# Side-chain replacements in a minibinder for RsfS

Our target was the ribosomal silencing factor RsfS from Chloroflexota.

Target sequence: MPGTLFSKYTWQDSPWSNIAINDIIWKEVTAFLEAEEIARLATELASEKQARDVAMLDVRALCSFADYFVICTGDTKRHIEAIWQGIGEVLKTKGVIPHHKEGTPDSGWMLGDFSSVIVHIFAPLERDYYQLDKLWDKATPVVRIQ

Starting binder: MRSRRRDSNDFFLVFEEFVPDVQADDPELTEETAEELEELIEEARENYRQVPANSPEAYLLRRLIEQASELLERLRR

This is the structural model for those sequences.
């Protein structure tokens, strides 16, 4: 089934219309970050927001829809929200916007789907309950903070 | 296939074994692979009904089912 794809309207949206004078330049800028760079940046941003137990996992050998998981813990619903917003704001300045978002700070679990990188932010009880680290215990840890 | 229903990441490991078989041009092998993939999808759907709806496990199973269904569609065209 060919395509679908191409979101031919992507390069014509409003962020484009202000400076989008050259489609080629836009294309190079928006495709700049690789999956590992996105995951490392999300990991650093989570740590800067004082998330606990931050893990960056290489799941390419286990998972066909993503290359890396970034998992971290926030202490309160406000802290979880701050971590999420901090990651999202900086990634947005790099042209990386979540494809999908699930969960809420109130539920103790938030997920950001950045296509090749999946970010999970848990409250402490939910981190222990779901044990996502165990689910992916065959994944290669790339970074572990705290 | 042994013990693949215990862990959610085992579903992904089993699914990854189907990807090379998609490239076979043998119609009989392709249909056998499609039948096995259908069984994997149905097992994943059963697990999906048993996990909490707004959970990381549910998200992962949905993504697996989506990927496996797309692969099955390619096998049958």
């Amino acid at each position: 089934m060919p395509g679908t794809l191409f979101s031919k309207y992507t390069w014509q949206d409003s962020p484009w219309s202000n400076i989008a004078i050259n489609d080629i330049i836009w294309k190079e800028v928006t495709a700049f970050l690789e999956a590992e760079e996105i995951a490392r940046l999300a990991t650093e941003l989570a740590s800067e927001k004082q998330a606990r137990d931050v893990a960056m996992l290489d799941v390419r050998a286990l998972c066909s829809f993503a290359d890396y998981f970034v998992i971290c813990t926030g202490d309160t619903k406000r802290h979880i929200e701050a971590i999420w917003q901090g990651i999202g704001e900086v990634l947005k300045t790099k042209g990386v916007i979540p494809h999908h978002k699930e969960g809420t700070p109130d539920s103790g679990w938030m997920l950001g789907d950045f296509s090749s990188v999946i970010v999970h932010i848990f409250a402490p009880l939910e981190r222990d309950y779901y044990q996502l680290d165990k689910l992916w215990d065959k994944a290669t840890p790339v970074v572990r903070i705290q | 296939m042994r013990s693949r229903r215990r862990d959610s990441n085992d579903f992904f490991l089993v699914f990854e074994e189907f990807v090379p078989d998609v490239q076979a041009d043998d119609p009989e092998l392709t249909e056998e692979t499609a039948e096995e993939l259908e069984e994997l999808i149905e097992e994943a759907r059963e697990n999906y009904r048993q996990v909490p709806a707004n959970s990381p496990e549910a998200y992962l199973l949905r993504r697996l089912i989506e990927q496996a269904s797309e692969l099955l569609e390619r096998l049958r065209r």

Every structure and binding effect you will meet here was computed, not measured.

## R63→I

Let's begin in the binder's third helix, where R63 packed against the target's F65 and formed a salt bridge with its D113. Following R63→I, the complex showed impaired predicted binding. The variant had no reliable pose, so we could not read its contacts. Isoleucine cannot pair with an aspartate, and that probably mattered. We kept the starting design.

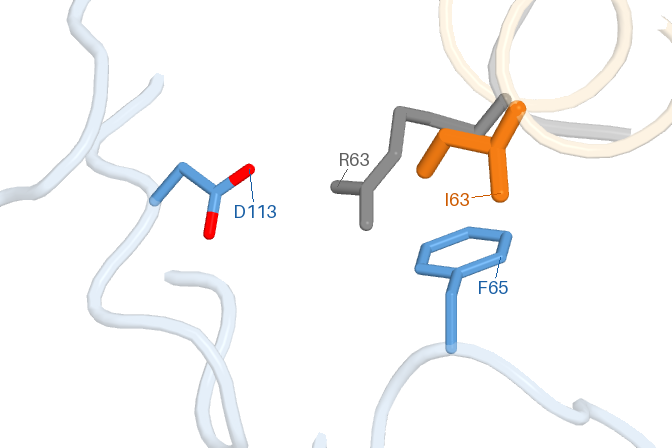
R63→I laid onto the earlier pose near the target's F65 and D113, with the old side chain gray, the new one orange and target residues blue. The close-ups each come from a single predicted structure, whose polar contacts are dashed; the text goes by what most predictions agree on, which may be fewer bonds.

## R63→Y

Next, the same arginine became tyrosine. The target was predicted to be bound worse than by the starting design, again without a trustworthy pose. An aromatic ring might suit the target's F65, but it offers D113 no positive charge. Arginine stayed.

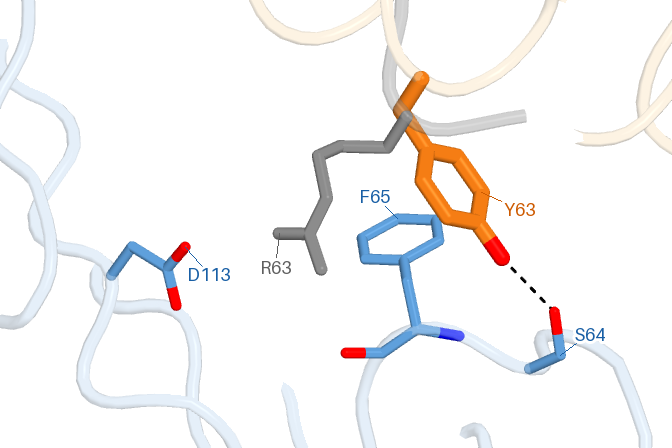
R63→Y beside the target's S64, F65 and D113.

## L60→D

One turn away, the binder's L60 lay against the target's F65, F69 and W136. With L60→D, the modelled association deteriorated sharply, and the variant was dropped. No dependable pose emerged, but think about the chemistry: a carboxylate among aromatic rings would give up its water and get little in return.

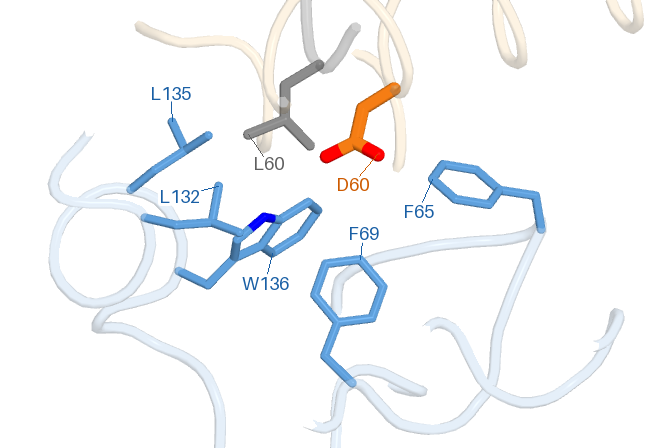
L60→D among the target's F65, F69, L132, L135 and W136.

## Y59→W and R62→M

In the same helix, Y59 packed on the target's L111 and hydrogen-bonded to D113, while R62 formed a salt bridge with the target's E102. Following Y59→W and R62→M, predicted binding was impaired, and the pose was uncertain. The larger ring or the missing charge could have been responsible; this variant could not separate them. Neither replacement was kept.

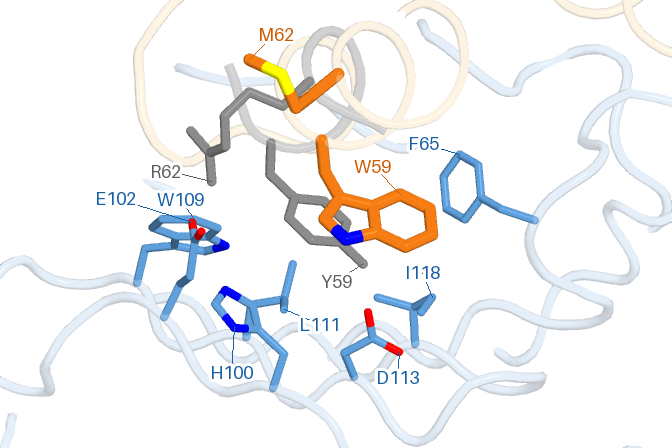
Y59→W and R62→M laid onto the earlier pose, near target residues including E102, L111 and D113.

## R63→N

Back at the binder's R63, with its contacts to the target's F65 and D113, came asparagine. The target was expected to be bound worse than by the starting design, which we retained. The model could not place this variant with confidence. Asparagine is polar but short and neutral, so polarity alone apparently could not stand in for the salt bridge.

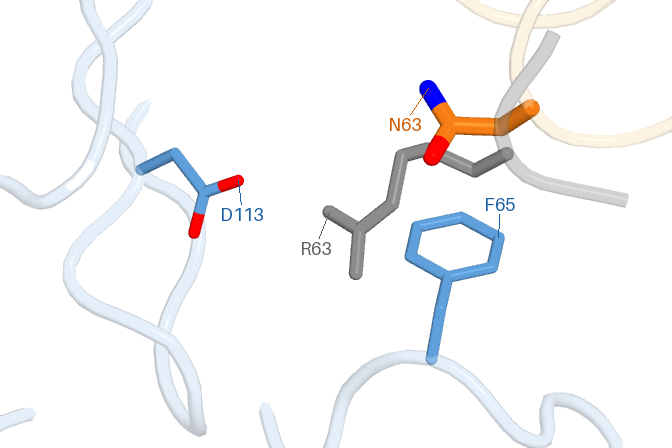
R63→N beside the target's F65 and D113.

## V51→I

V51 sat in a binder loop and had no consistent contact with the target. With V51→I, the computed association seemed to hold. Isoleucine made no lasting contact either, so the extra carbon presumably had nothing to act on. Valine stayed.

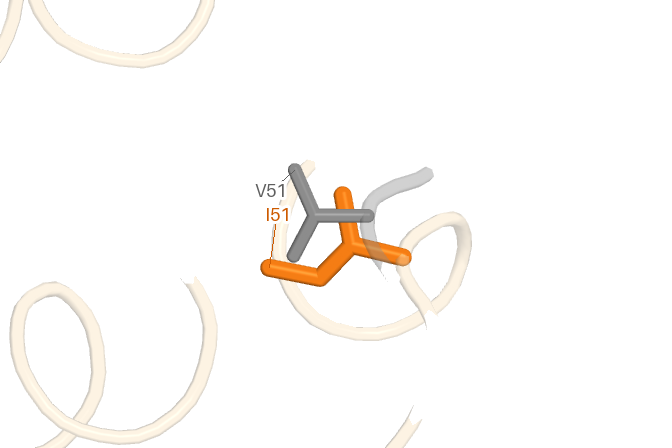
V51→I, with no target residue near enough to draw.

## M1→Q, S55→T, L64→A and Q67→A

Here the binder's loop residue S55 packed on the target's Y130, and Q67, in the third helix, on F65. Neither M1, at the N-terminus, nor L64, in the third helix, regularly met the target. Following these replacements, the complex showed improved predicted binding, and this became the best design so far.

T55 kept the Y130 contact, Q1 grazed Y129, and both alanines brushed S64 and F65. The binder shifted: its L60 left F65, while its R5 packed on Y129 and Y130 and hydrogen-bonded to the Y129 backbone. Smaller side chains may have let it settle differently, but we cannot credit any single replacement.

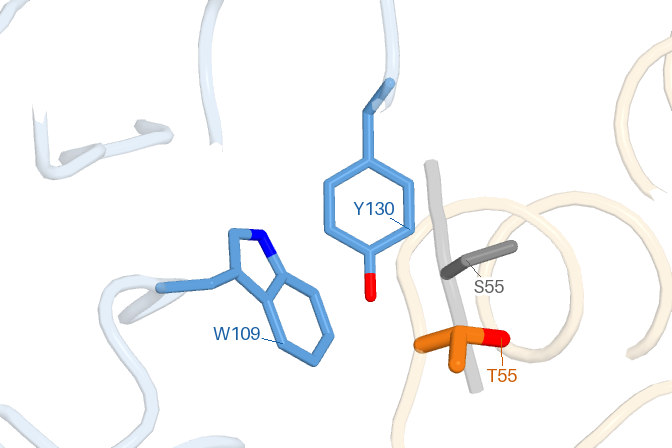
S55→T beside the target's W109 and Y130.

## N9→H and Q23→R

Now to the binder's first helix, where N9 touched the target's L135 and Q23 had no stable partner. Following N9→H and Q23→R, the target was predicted to be bound better than by the best design so far, and both were carried forward.

H9 still packed on L135. R23 lay against the target's R60, hydrogen-bonded to the backbone of R60, C63 and A66, and formed a salt bridge with D67. The binder's V19 and V22 gained contacts with C63 and S64, respectively, and its E16 traded a bond to the S64 backbone for a salt bridge with K138. Arginine's reach into this target loop is a tempting explanation, though histidine may have contributed.

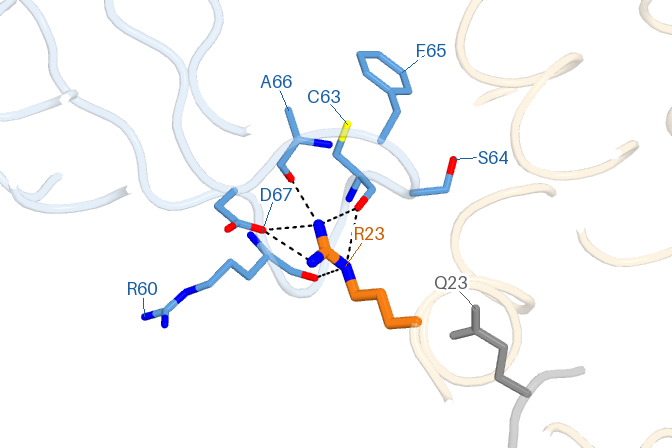
Q23→R, with the old binder laid onto the new pose, near the target's R60, C63, S64, F65, A66 and D67.

## H9→S, V22→K, R23→Q and A67→V

Going into this variant, the binder's H9 touched the target's L135, V22 and A67 both touched S64, and R23 held the loop from R60 to D67. With these replacements, the predicted association deteriorated severely, and none was kept.

S9 hardly reached L135, K22 and Q23 had no persistent contacts, and V67 lay on F65. The pose moved, breaking contacts from the binder's E16 to K138, V19 to C63 and P56 to L132. A loosened first helix is a plausible cause, though the blame cannot be divided among the replacements.

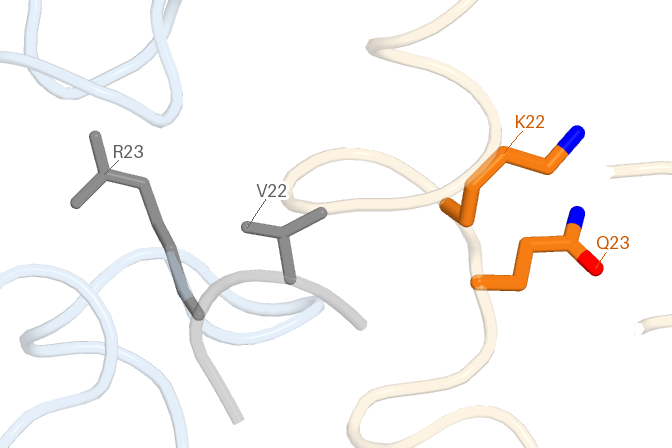
R23→Q and V22→K, with the old binder laid onto the new pose and no target residue near enough to draw.

## T55→V and A64→Y

The binder's T55 rested on the target's Y130, and its A64 lightly touched S64 and F65. Following T55→V and A64→Y, the complex showed impaired computed binding, so we set both aside.

V55 only skimmed E102, and Y64, for all its size, only skimmed F65. The binder moved: its P56 gained E102, G103 and L111, but V19 and V22 lost S64, and E16 lost K138. The bulky tyrosine may have displaced it, or the missing threonine hydroxyl may have altered its loop.

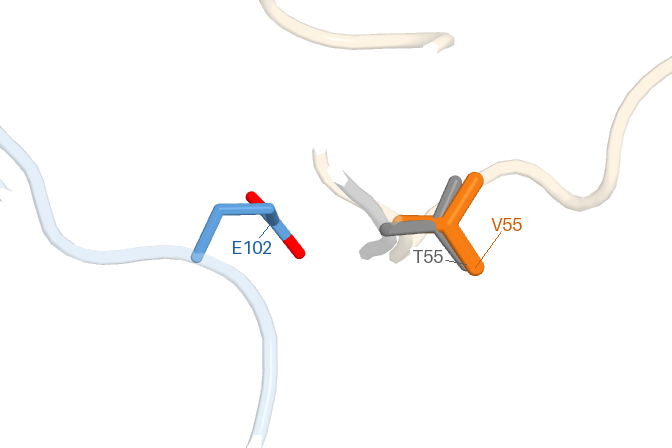
T55→V, with the old binder laid onto the new pose, near the target's E102.

## F12→Q, N54→E, L60→I and R63→Q

At this point the binder's F12 packed on the target's L135, loop residue N54 brushed W109, and L60 sat against F65, F69 and L132. R63 packed on F65, hydrogen-bonded to its backbone and paired with D113. Following these replacements, the target was expected to be bound far worse than by the best design so far, which stood.

Q12 still touched L135, and E54 grazed G103 and W109. But I60 had no steady contact, Q63 kept only the F65 packing, and the binder's T55 lost Y130. Giving up hydrophobic packing and a salt bridge together probably cost a lot, although no replacement was isolated.

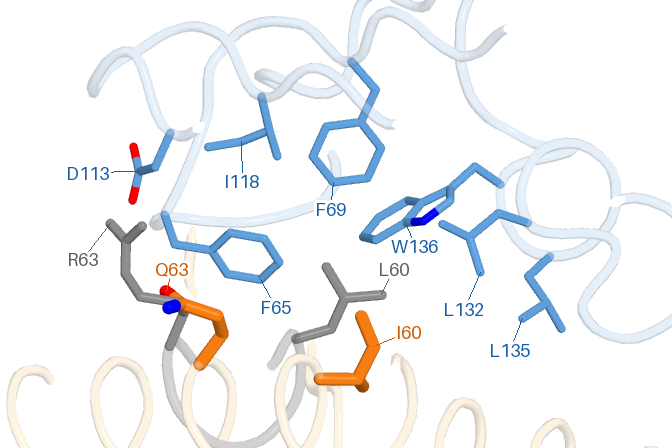
L60→I and R63→Q near target residues including F65, F69, D113 and L132.

## P20→V

P20, in the binder's first helix, made no regular contact with the target. With P20→V, the modelled association seemed to improve, and valine joined the best design so far.

V20 packed on the target's C63 and S64. The binder's E16 now lay against S64, hydrogen-bonding to its side chain and backbone, while giving up L62 and K138; V19 lost C63. Valine probably helped by adding packing and by restoring a helical backbone NH, which proline lacks.

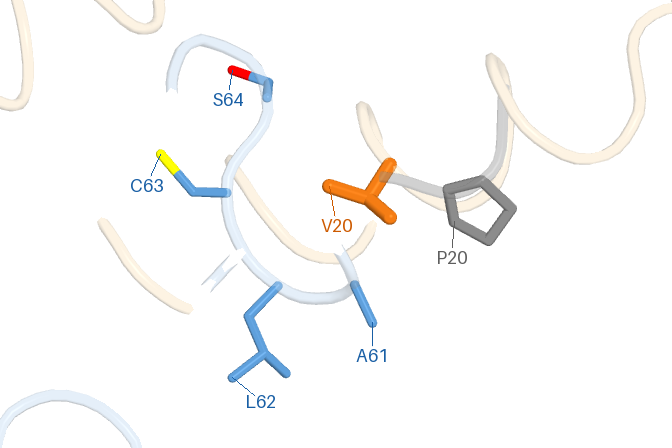
P20→V, with the old binder laid onto the new pose, beside the target's A61, L62, C63 and S64.

## R63→Y and A67→Q

The binder's R63 still engaged the target's F65 and D113, and its A67 packed on S64. Following R63→Y and A67→Q, the complex showed greatly impaired predicted binding, and both were discarded.

Y63 packed on F65 and W136 without bonding to D113, and Q67 hydrogen-bonded to the L62 backbone. The pose shifted, and the binder's R5 lost Y129 and Y130, although H9 gained Y130 and E16 regained K138. The lost charge is a likely contributor, since tyrosine alone had also fared poorly, but glutamine may have added to the damage.

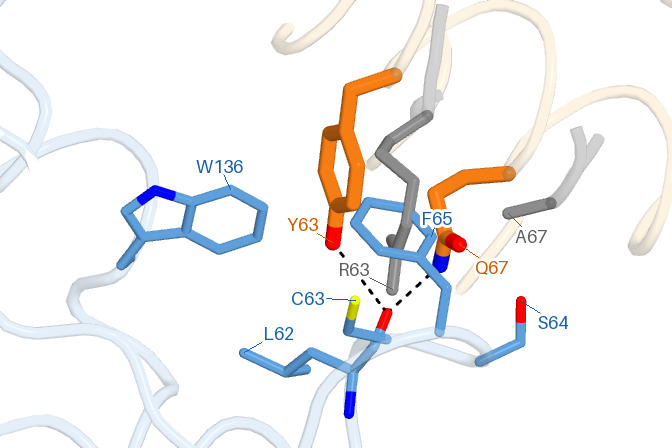
R63→Y and A67→Q, with the old binder laid onto the new pose, near the target's L62, C63, S64, F65 and W136.

## A67→T

Then the binder's A67, resting on the target's S64, was replaced by itself. Following A67→T, the target was predicted to be bound about as well as before. Threonine made the same contact, suggesting room for a slightly larger side chain but no reward for it. Alanine stayed.

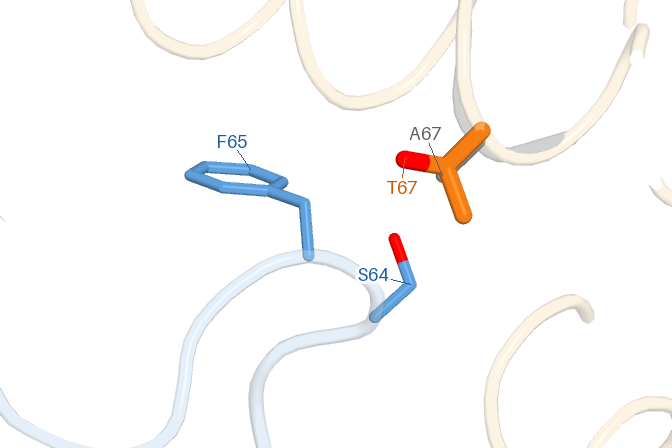
A67→T beside the target's S64 and F65.

## P56→V and Y59→F

In the binder's third helix, P56 packed on the target's W109, F122, Y130 and L132. Y59 lay across H100, W109, L111, D113 and I118, hydrogen-bonding to D113. With P56→V and Y59→F, the computed association seemed to hold, and we kept the earlier residues.

V56 preserved proline's contacts. F59 lost H100, W109 and the hydrogen bond, but kept the rest and reached F65, as did the binder's A67. So hydrophobic fit may have mattered more than the hydroxyl, unless the two replacements offset each other.

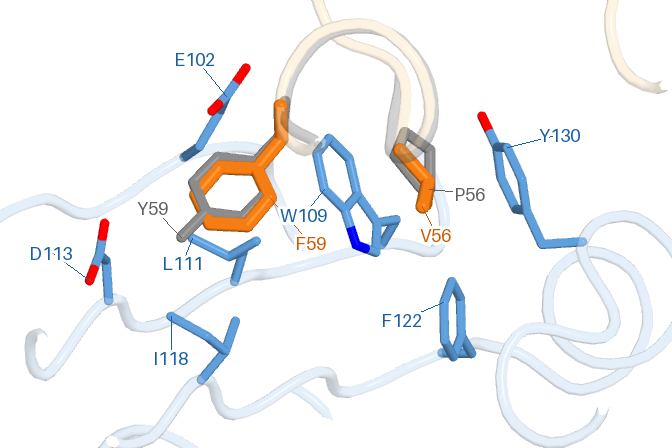
P56→V and Y59→F near target residues including W109, L111, D113, F122 and Y130.

## R63→K

Here the binder's R63, bonded to the target's D113 and the F65 backbone, became lysine. The complex showed essentially unchanged predicted binding, and arginine was retained. K63 lost the backbone hydrogen bond but kept the F65 packing and the salt bridge. Compare the neutral residues we saw here: what this position seemed to need was a positive charge on a long side chain.

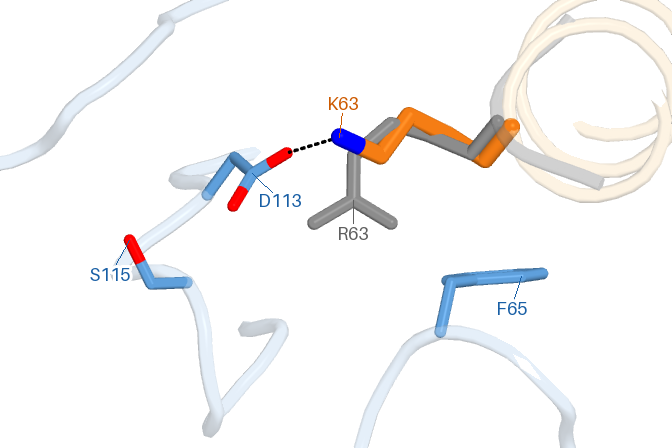
R63→K beside the target's F65, D113 and S115.

## R5→I

In the binder's first helix, R5 packed on the target's Y129 and Y130 and hydrogen-bonded to the Y129 backbone. Following R5→I, the target was predicted to be bound better than by the best design so far, and isoleucine was kept.

I5 gave up the hydrogen bond but touched both tyrosines. The binder's H9 gained a bond to the Y130 backbone and packing on Q131, while P56 lost L132. A compact hydrophobic side chain probably suited those rings better than a flexible, charged one.

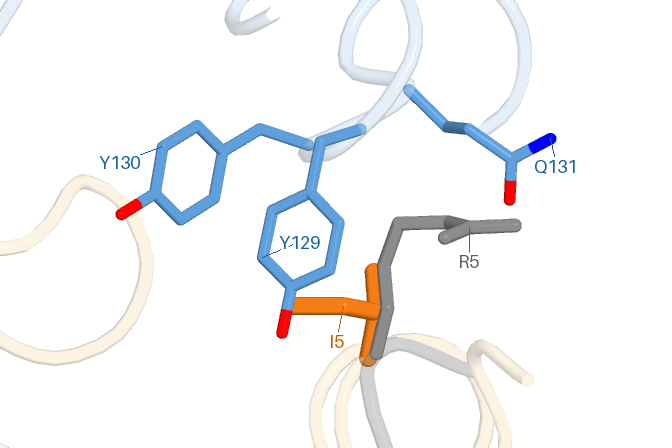
R5→I beside the target's Y129, Y130 and Q131.

## What RsfS wants from a binder

That variant was the best overall, with a confidently modelled interface and far better predicted binding than the start. It carried M1→Q, R5→I, N9→H, P20→V, Q23→R, S55→T, L64→A and Q67→A.

Final binder: QRSRIRDSHDFFLVFEEFVVDVRADDPELTEETAEELEELIEEARENYRQVPANTPEAYLLRRAIEAASELLERLRR

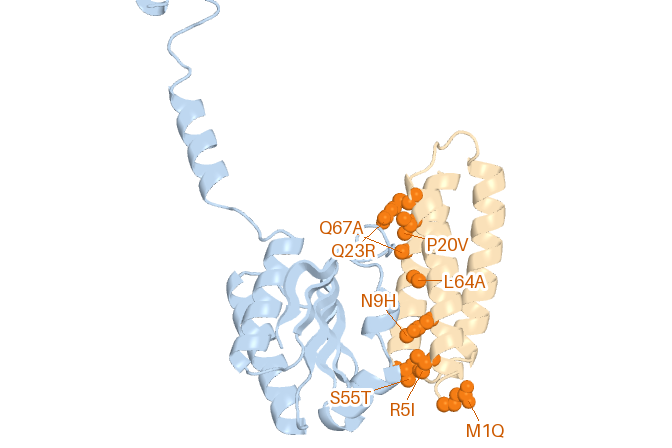
The final complex, with the target pale blue, the binder pale orange and side chains that differ from the start as orange spheres.

So what should you take away? On the binder's third helix, the predictions favored a compact hydrophobic residue at 56 against the target's W109, F122 and Y130, tyrosine or phenylalanine at 59 over L111 and I118, and leucine at 60 against F69. Position 63 needed arginine or lysine to lie along F65 and reach D113. R62 paired with the target's E102, and small residues suited binder positions 64 and 67, though only 67 was changed alone.

On the first helix, they favored isoleucine at 5 against the target's Y129 and Y130, and valine at 20 against C63 and S64. Between these, the binder's H9 bonded to the Y130 backbone, F12 packed on F65, L135 and W136, and E16 hydrogen-bonded to S64. R23 also reached the target's loop, ending up bonded to the S64 backbone, but the individual worth of these supporting residues went untested.

The predictions argued against an acid at binder position 60, a neutral residue at 63 and proline at 20. More tentatively, they discouraged bulk at 64 and stripping away the first helix's contacts.